# Antibody Fv design against a glycoside hydrolase family 16 protein

Target, a Bacteroidota protein or possibly one domain of it: MPGGRGIWPAIWMLPTDWEYGGWPESGEIDIMEHVGYDPDSIHTTVHTGAFNHGIGTQKGKATYVPDCEEAFYVYAIEWNEEKIDFFIDDKLVFTFNNTKGGAPEWPFDKRFYLILNVAVGGNWGGLHGVDDSIFPATMRVDYVRIYQ

Starting Fv: VH: QVQLQQSDAELVKPGASVKISCKASGYTFSKDDIHWAKQKPEQGLEWIGYISLLQDSTKYNEKFKGKATLTADKSSSTAYMQLNSLTSEDSAVYFCKRNTYDHWGQGTTLTVSS VL: DIQMTQSPASLSVSVGETVTITCRASENIGRTLAWYQQKQGKSPQLLVYAATKLFDGVPSRFSGSGSGTQYSLKINSLQSEDFGSYYCQHNYHGLSTFGGGTRLEIK

Predicted starting complex, target first:
């Protein structure tokens, strides 16, 4: 991951068709989020109609990965009808279960697409300002693999 | 401290148009939806539609297609609702709201009088 | 279009009583139901979302229940601050409808 205060690299997914409505009703899957002012933490999160940061109900976990800015890690999910499991280098770090609460809790029976980006500033990434000396900042991706 | 600040009350003549604003603060105006609702005096709420900032798209209650037009300006963090061909039936308080459940604006009173 | 039938339209009750307000949807709305309280001259305030989940800061005397087409809001042991109007709203598949409202008045 790139590091430095004000940076927000992410590997995440959004729905293709938005069948359950807008954000967050149709869902968001955050496979990896990192903020440069907290250099040791990797966040794994889902957002749904019932579970989202707008009302403070999002489901997720922060994982201690002290060299995440220096080393490659495999950030992965395993996704089926019953759950989404989140992994860092094959270690299970977070599970989101389908408790059969309907689309407000589980919109993840639809198509999603993968997004890789590095945001600058924003509500979370810029919480402690932006250090202009860290640019250019680069997230290096070795591979992306999708299995069915 | 999410805040949605709506424009001031409007008094307009029948047949005119009006544009009500909803200025967002306390969060990044780039992903969330802005919903709009109508409430006539001592009556219920009606959902008008939403604008998705993430998808750059709108969705309307069929009843309000042709009456309401939803737009947004990300650079000013402001959502807009334009109401056309006003009649006395359009006199109401109009609310904006962030996403499905989140923060409501304070409301904008529209009076259409002959 | 999914229609929401809210009942009763009004109630006159005393402090300490228990009240149940119902909403019936014309189709299954998949628990995409919210309940709002509105004081006169104010914006609506969220009470319950996703049919059964109590919004943070809402007193535990409020509870939501239901699934499919039938939903209820229950207020146990009414307090003086609970008088006002109540609305249900569905948010099914990107469309939304409010119920007709329930005015809760002091007896």
């Amino acid at each position: 991951m790139p590091g430095g205060r004000g940076i927000w690299p992410a590997i995440w997914m959004l729905p293709t068709d938005w069948e359950y409505g807008g954000w967050p009703e149709s869902g968001e899957i955050d496979i990896m989020e990192h903020v440069g002012y907290d250099p040791d933490s990797i966040h794994t999160t889902v957002h749904t109609g019932a579970f989202n940061h707008g009302i403070g109900t999002q489901k997720g976990k922060a994982t201690y990965v002290p060299d995440c800015e220096e080393a490659f890690y495999v950030y992965a999910i395993e996704w089926n009808e019953e759950k989404i499991d989140f992994f860092i280098d094959d270690k299970l770090v977070f599970t989101f279960n389908n408790t059969k609460g309907g689309a407000p809790e589980w919109p993840f029976d639809k198509r999603f697409y993968l997004i890789l980006n590095v945001a600058v500033g924003g509500n979370w990434g810029g919480l402690h300002g932006v250090d202009d000396s860290i640019f250019p900042a680069t997230m290096r991706v070795d591979y992306v693999r999708i299995y069915q | 401290q999410v805040q949605l600040q709506q424009s001031d009350a409007e008094l307009v003549k029948p047949g005119a148009s009006v544009k009500i604003s909803c200025k967002a603060s306390g969060y990044t105006f780039s992903k969330d939806d802005i919903h709009w609702a109508k409430q006539k005096p001592e009556q219920g709420l009606e959902w008008i539609g939403y604008i998705s900032l993430l998808q750059d798209s709108t969705k309307y209650n069929e009843k309000f297609k042709g009456k309401a037009t939803l737009t947004a300006d990300k650079s000013s963090s402001t959502a807009y609702m334009q109401l056309n061909s006003l009649t006395s039936e359009d006199s109401a308080v109009y609310f904006c709201k962030r996403n499905t459940y989140d923060h409501w604006g304070q409301g904008t009173t529209l009076t259409v009088s002959s | 279009d999914i229609q929401m039938t809210q009942s009763p339209a009004s109630l006159s009750v005393s402090v300490g009583e228990t009240v149940t307000i119902t909403c019936r949807a014309s189709e299954n709305i998949g628990r995409t139901l919210a309940w709002y309280q509105q004081k006169q001259g104010k914006s609506p305030q969220l009470l319950v979302y996703a049919a059964t989940k109590l919004f943070d800061g809402v007193p535990s005397r409020f509870s939501g229940s239901g699934s499919g087409t039938q939903y209820s809001l229950k207020i146990n042991s009414l307090q003086s601050e609970d008088f006002g109007s109540y609305y249900c709203q569905h948010n099914y598949h990107g469309l939304s409808t409010f119920g007709g409202g329930t005015r809760l008045e002091i007896k």

H: and L: mark the antibody's heavy and light chains, and unprefixed residues belong to the target. Numbering is sequential along each chain. All structures and outcomes here are computed, and none comes from a binding measurement.

The site is mostly loops. The heavy chain faces the aromatic, glycine-rich stretch from Trp18 to Glu25, along with Asn123 and the strand residue Glu28. The light chain faces Ala50, Phe51, Ile55 and the loop from Lys100 to Glu105.

## Trial 1: H:Y101N, L:R31L, L:A50W

All the original residues make only glancing contact: H:Tyr101 with Glu25 and Gly49, L:Arg31 with Lys100, Gly101 and Pro104, and L:Ala50 with Ala50 and Pro104. The result is a large predicted loss, with no reliable binding pose. Tryptophan may be too bulky for an alanine's space, but the mutations cannot be judged separately.

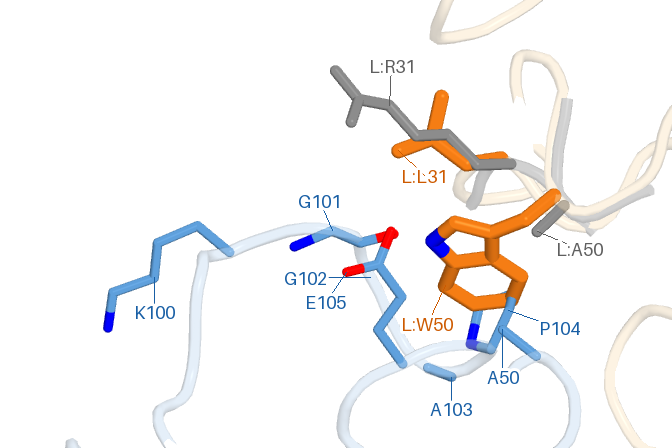
L:A50W and L:R31L near target Ala50 and Lys100 to Glu105, with old side chains gray, new ones orange and target residues blue. These views use one predicted model apiece and draw its polar contacts as dashes; the description keeps to bonds found in a majority of the models.

## Trial 2: H:K31M, H:N99Y, L:G94T

H:Lys31 forms a salt bridge with Glu28 and lies against Trp23 and His53. H:Asn99 rests on Trp23 and Pro24, while L:Gly94 grazes Tyr20 and Gly21. The predicted loss is large, and the complex cannot be modelled with confidence. Methionine cannot keep the salt bridge, and either of the other, larger side chains could crowd the loop.

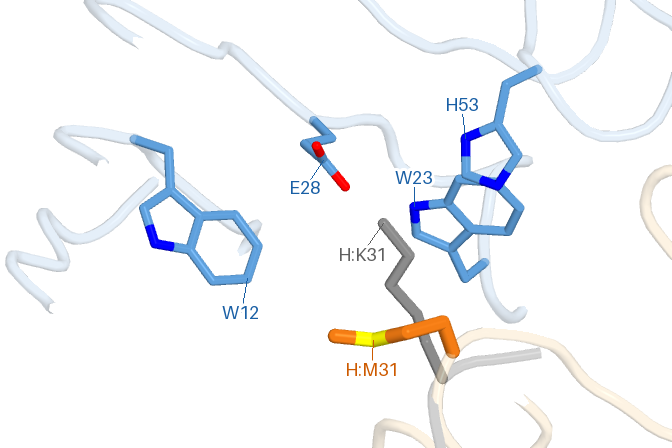
H:K31M beside Trp12, Trp23, Glu28 and His53.

## Trial 3: H:S52F, L:K53R

H:Ser52 has no lasting target contact. L:Lys53 pairs with Glu105 and packs against it, Ala50 and Phe51. Together the mutations give a predicted gain, and both are carried forward.

H:Phe52 covers Trp18, Gly22 and Trp23, although H:Tyr50 loses its packing on Gly22 and H:Leu54 loses Leu14. L:Arg53 keeps Phe51 and the salt bridge. An aromatic ring plausibly suits the tryptophan patch, but either mutation could account for the gain.

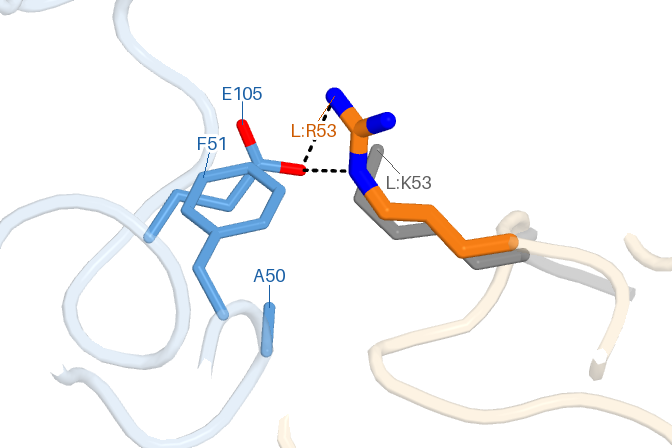
L:K53R beside Ala50, Phe51 and Glu105.

## Trial 4: H:G26Y

H:Gly26, in CDR-H1, hydrogen-bonds to Asn123 through its backbone. Tyrosine here brings a predicted gain and joins the best design so far.

The new residue has no steady target contact. Its neighbor H:Tyr27 now packs against Asn123, while H:Asp32 comes away from Trp23. The contacts offer no clear explanation, though replacing a flexible glycine may reshape the loop.

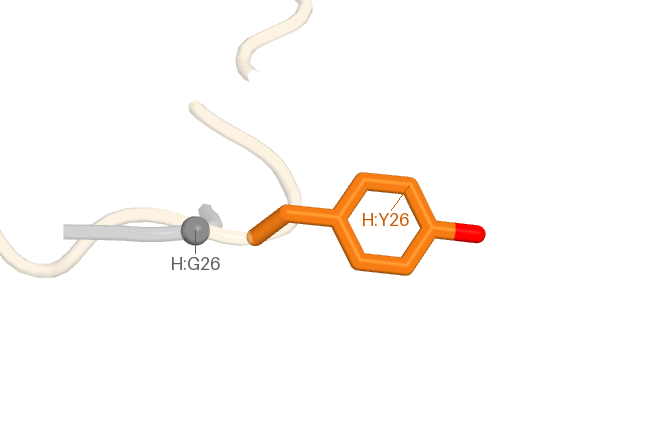
H:G26Y, with no target residue close enough to be drawn.

## Trial 5: L:A50F

L:Ala50, in CDR-L2, only brushes target Ala50 and Pro104. This single mutation causes a large predicted loss and leaves no dependable pose. Along with the tryptophan variant in trial 1, it suggests that there is no room for a large ring. Light contact need not mean free space.

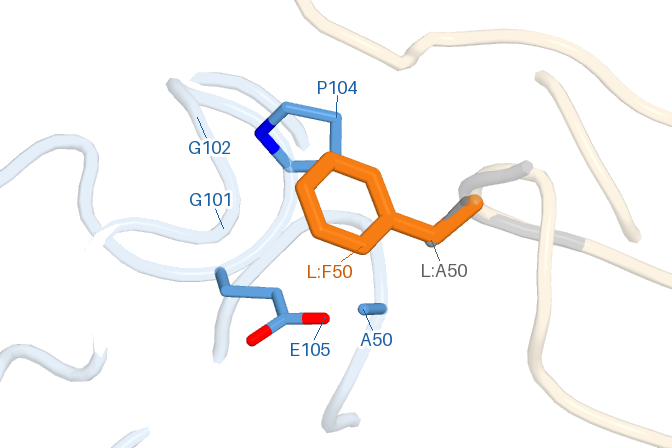
L:A50F near target Ala50, Gly101, Gly102, Pro104 and Glu105.

## Trial 6: H:K31A, H:D33N, L:Y49R

H:Lys31 contacts Trp23 and pairs with Glu28. H:Asp33 sits on Gly22 and hydrogen-bonds to the Trp23 backbone, close to the like charge of Glu25. The framework residue L:Tyr49 covers Ala50 and Ile55. A large predicted loss follows, and no convincing pose emerges.

Any relief of repulsion near Glu25 may be outweighed by removing the Glu28 salt bridge or by placing arginine against a nonpolar patch.

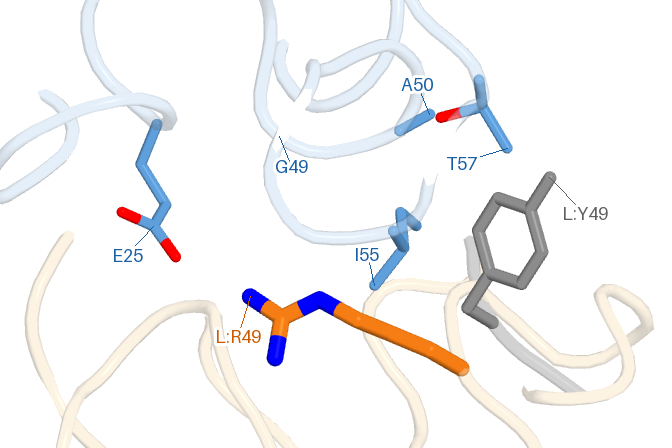
L:Y49R among Glu25, Gly49, Ala50, Ile55 and Thr57.

## Trial 7: H:R98K, L:Y49G, L:R53N

H:Arg98 skims Gly54, L:Tyr49 lies on Ala50 and Ile55, and L:Arg53 contacts Phe51 and pairs with Glu105. The combination yields a large predicted loss.

The pose shifts. H:Lys98 has no stable contact, L:Gly49 hardly reaches Ile55, and L:Asn53 hydrogen-bonds to the Ala50 backbone. L:Arg31 takes over the Glu105 salt bridge, but the heavy chain loses contacts at Gly22, Pro24 and Asn123. Stripping the side chain from L:49 may remove a support for the original orientation.

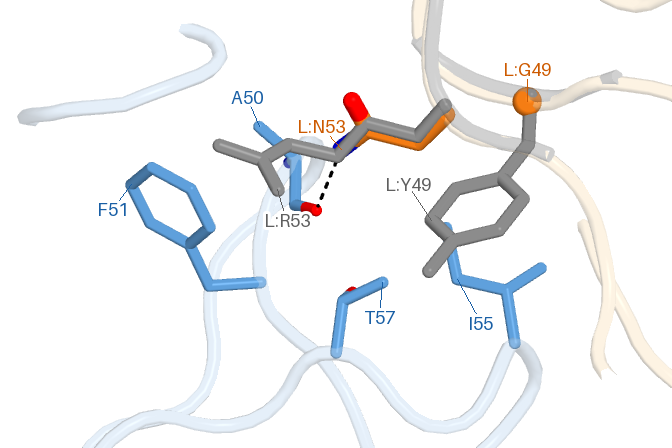
L:R53N and L:Y49G near Ala50, Phe51, Ile55 and Thr57.

## Trial 8: L:G30D, L:Y49L, L:H93K

L:Gly30 grazes Pro104, L:Tyr49 covers Ala50 and Ile55, and L:His93 rests against Tyr20. This set produces a predicted gain, so all three mutations are kept.

L:Asp30 packs against Gly102 and hydrogen-bonds to the Ala103 backbone, and L:Ala50 settles onto Pro104. L:Leu49 retains Ala50, while L:Lys93 only skims Glu19 to Gly21. A short polar side chain suits a loop with exposed backbone, which may explain the gain, though aspartate is not tested alone.

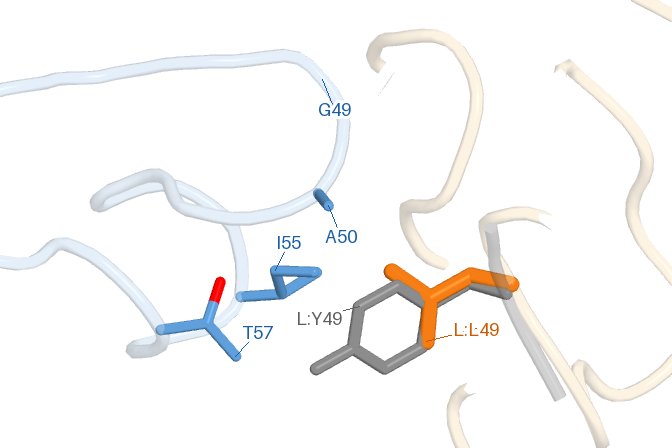
L:Y49L beside Gly49, Ala50, Ile55 and Thr57.

## Trial 9: L:D30F, L:N91W

L:Asp30 holds Gly102 and the Ala103 backbone, and L:Asn91 lightly touches Tyr20. The pair incurs a large predicted loss, and the pose becomes uncertain. Phenylalanine's side chain cannot hydrogen-bond, and tryptophan may overfill the space at L:91. Either could be responsible.

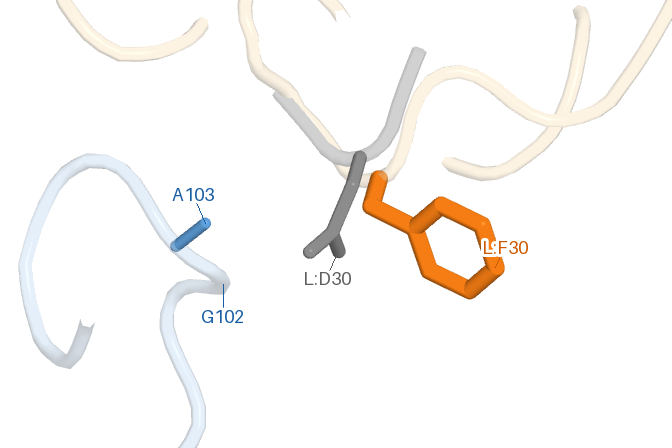
L:D30F next to Gly102 and Ala103.

## Trial 10: L:R31F, L:G94D

L:Arg31 lies against Gly101, and L:Gly94 brushes Tyr20 and Gly21. The outcome is a predicted loss.

L:Phe31 spreads over Gly101, Gly102 and Pro104, while L:Asp94 sits loosely by Glu19, Tyr20 and Gly21. H:Tyr27 and H:Gln55 gain contacts, but H:Thr28 loses its backbone hydrogen bond to Asn123 and H:Asp33 leaves Gly22. Placing an acid near Glu19 may be part of the cost.

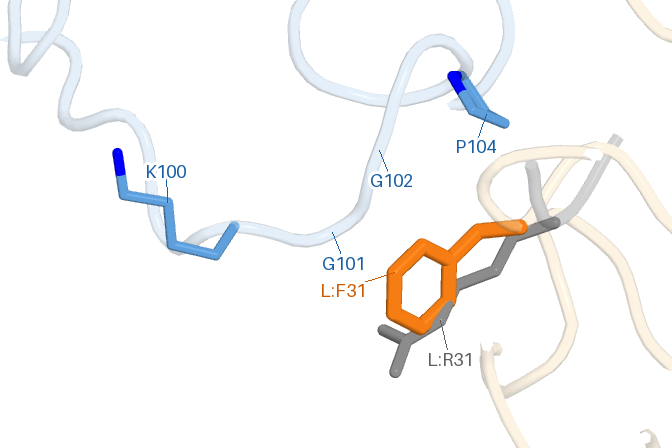
L:R31F beside Lys100, Gly101, Gly102 and Pro104.

## Trial 11: H:F52D

H:Phe52 spans Trp18, Gly22 and Trp23. Aspartate in its place leads to a large predicted loss.

H:Asp52 scarcely contacts Gly22 and Trp23, and the pose moves. CDR-H3 loses its packing on Pro24 and Gly49 and the hydrogen bond from H:Thr100 to Glu25. A charge is probably costly against this largely nonpolar patch.

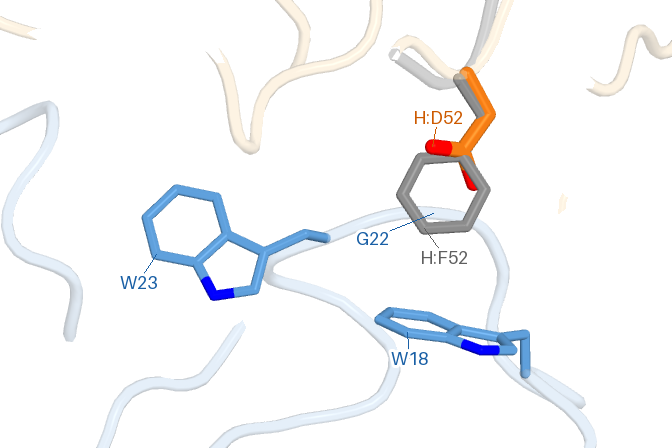
H:F52D facing Trp18, Gly22 and Trp23.

## Trial 12: L:R31Y, L:R53Q

L:Arg31 contacts Gly101, while L:Arg53 packs against Phe51 and Glu105 and forms a salt bridge with the latter. There is essentially no predicted change, and the best design so far stands.

L:Tyr31 covers Gly101, Gly102 and Pro104. L:Gln53 trades the salt bridge for packing and a hydrogen bond to the backbone of Ala50, and H:Thr28 loses its backbone bond to Asn123. The salt bridge thus appears replaceable, although the mutations may offset each other.

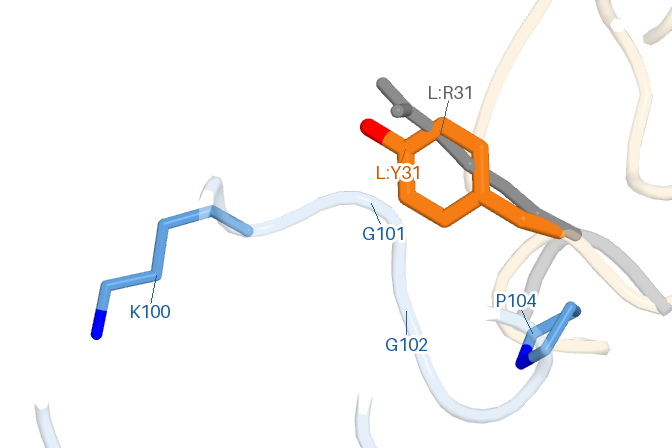
L:R31Y beside Lys100, Gly101, Gly102 and Pro104.

## Trial 13: H:F52P

The ring of H:Phe52 lies across Trp18, Gly22 and Trp23. With proline, the prediction is about level, so phenylalanine stays.

H:Pro52 makes no persistent contact. However, H:Tyr50 again packs on Gly22 and hydrogen-bonds to its backbone, and H:Lys31 reaches Trp12. These neighbors seem to compensate for the missing aromatic ring when the replacement is compact and uncharged.

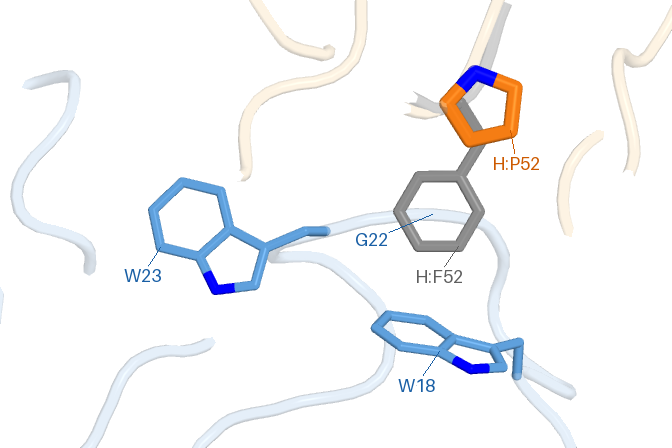
H:F52P facing Trp18, Gly22 and Trp23.

## Trial 14: H:F52Y

This mutation adds a hydroxyl to H:Phe52, the ring that contacts Trp18, Gly22 and Trp23. It results in a predicted loss.

H:Tyr52 keeps the tryptophans but loses Gly22. H:Leu54 also slips off Trp18, and L:Arg53 no longer packs against Glu105. Given the aspartate and proline results, a likely reading is that this patch copes better with lost packing than with an unpartnered polar group.

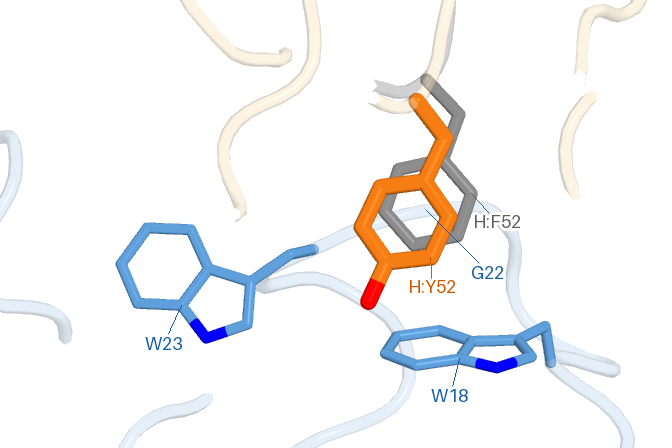
H:F52Y facing Trp18, Gly22 and Trp23.

## Trial 15: L:N91H

L:Asn91, in CDR-L3, has only marginal contact with Tyr20. Histidine makes no appreciable predicted difference and is not adopted. It touches Tyr20 just as lightly, and L:Arg53 loses its packing against Glu105. The position seems to accept a modest ring without profiting from it.

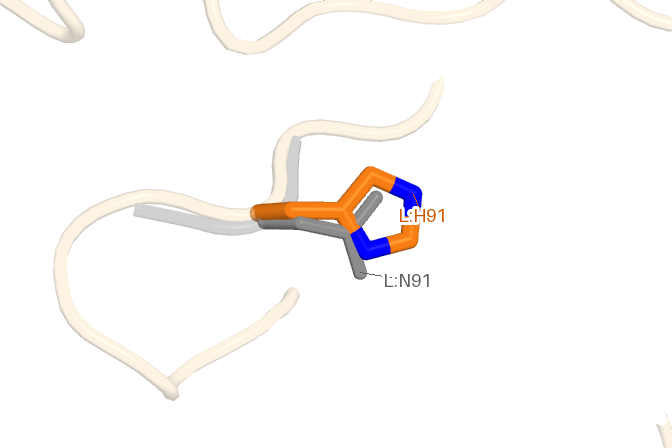
L:N91H, with no target residue near enough to be drawn.

## Trial 16: H:T100N

H:Thr100 packs against Glu25 and hydrogen-bonds to it through both backbone and side chain. The predicted outcome is roughly unchanged, and threonine is retained.

H:Asn100 preserves the hydrogen bonding without the packing, while L:Lys93 moves onto Tyr20. What counts here is probably a small donor for the glutamate, which either residue supplies.

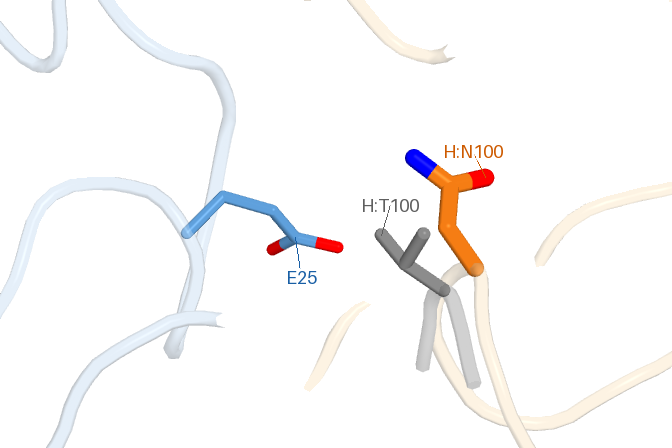
H:T100N next to Glu25.

## Trial 17: H:N99R, L:D30Y, L:L49H

H:Asn99 sits on Trp23 and Pro24, L:Asp30 engages Gly102 and the Ala103 backbone, and L:Leu49 contacts Ala50. These mutations add up to a large predicted loss.

H:Arg99 forms a salt bridge with Glu25 but gives up Trp23 and Pro24. L:Tyr30 has only a backbone-to-backbone hydrogen bond with Ala103, and L:His49 stays on Ala50. Heavy-chain contacts with Gly22, Gly49 and Asn123 are also lost. The new charge pair apparently cannot repay the disrupted fit, though no single mutation can be blamed.

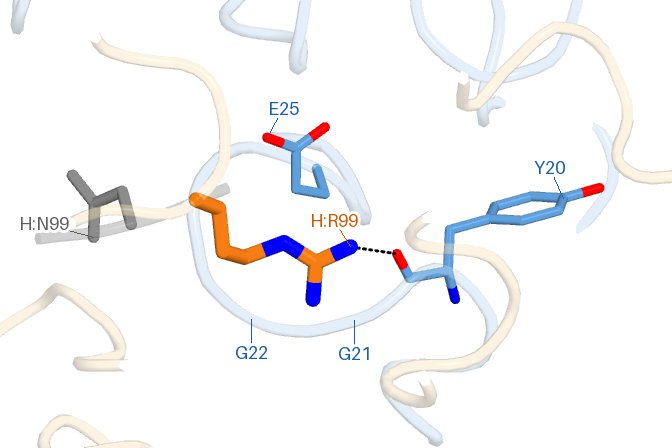
H:N99R near Tyr20, Gly21, Gly22 and Glu25.

## The resulting design

The best design overall comes from trial 8 and carries H:G26Y, H:S52F, L:G30D, L:Y49L, L:K53R and L:H93K. It shows a large predicted gain over the start, and its interface is modelled with confidence.

Final Fv: VH: QVQLQQSDAELVKPGASVKISCKASYYTFSKDDIHWAKQKPEQGLEWIGYIFLLQDSTKYNEKFKGKATLTADKSSSTAYMQLNSLTSEDSAVYFCKRNTYDHWGQGTTLTVSS VL: DIQMTQSPASLSVSVGETVTITCRASENIDRTLAWYQQKQGKSPQLLVLAATRLFDGVPSRFSGSGSGTQYSLKINSLQSEDFGSYYCQHNYKGLSTFGGGTRLEIK

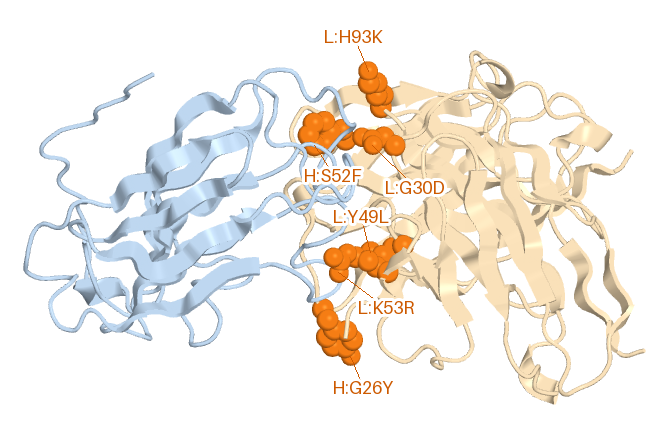
The whole final complex, with the target pale blue, the binder pale orange and side chains that differ from the start as orange spheres.

## What this target wants from a binder

On the heavy chain, the predictions favor a close fit around Trp18 to Glu25. H:52 suits phenylalanine or proline, and H:100 a small hydrogen-bond donor, threonine or asparagine, for Glu25. H:Lys31 pairing with Glu28, H:Asp33 bonding to the Trp23 backbone and H:Asn99 on Trp23 and Pro24 look worth keeping, though they are only changed in combinations. Tyrosine is favored over glycine at H:26, apparently indirectly.

On the light chain, the favored arrangement has aspartate at L:30 for the Ala103 backbone, a hydrophobic residue such as leucine at L:49, and small alanine at L:50 against Pro104. Arginine at L:53 pairs with Glu105, but glutamine is tolerated alongside L:Tyr31.

The clearest things to avoid are a bulky ring at L:50 and aspartate or tyrosine at H:52. Combinations that enlarge H:99, put an aromatic at L:30 or replace L:Gly94 also give predicted losses. Extra packing or a new salt bridge offers no assurance of a predicted gain when contacts elsewhere give way.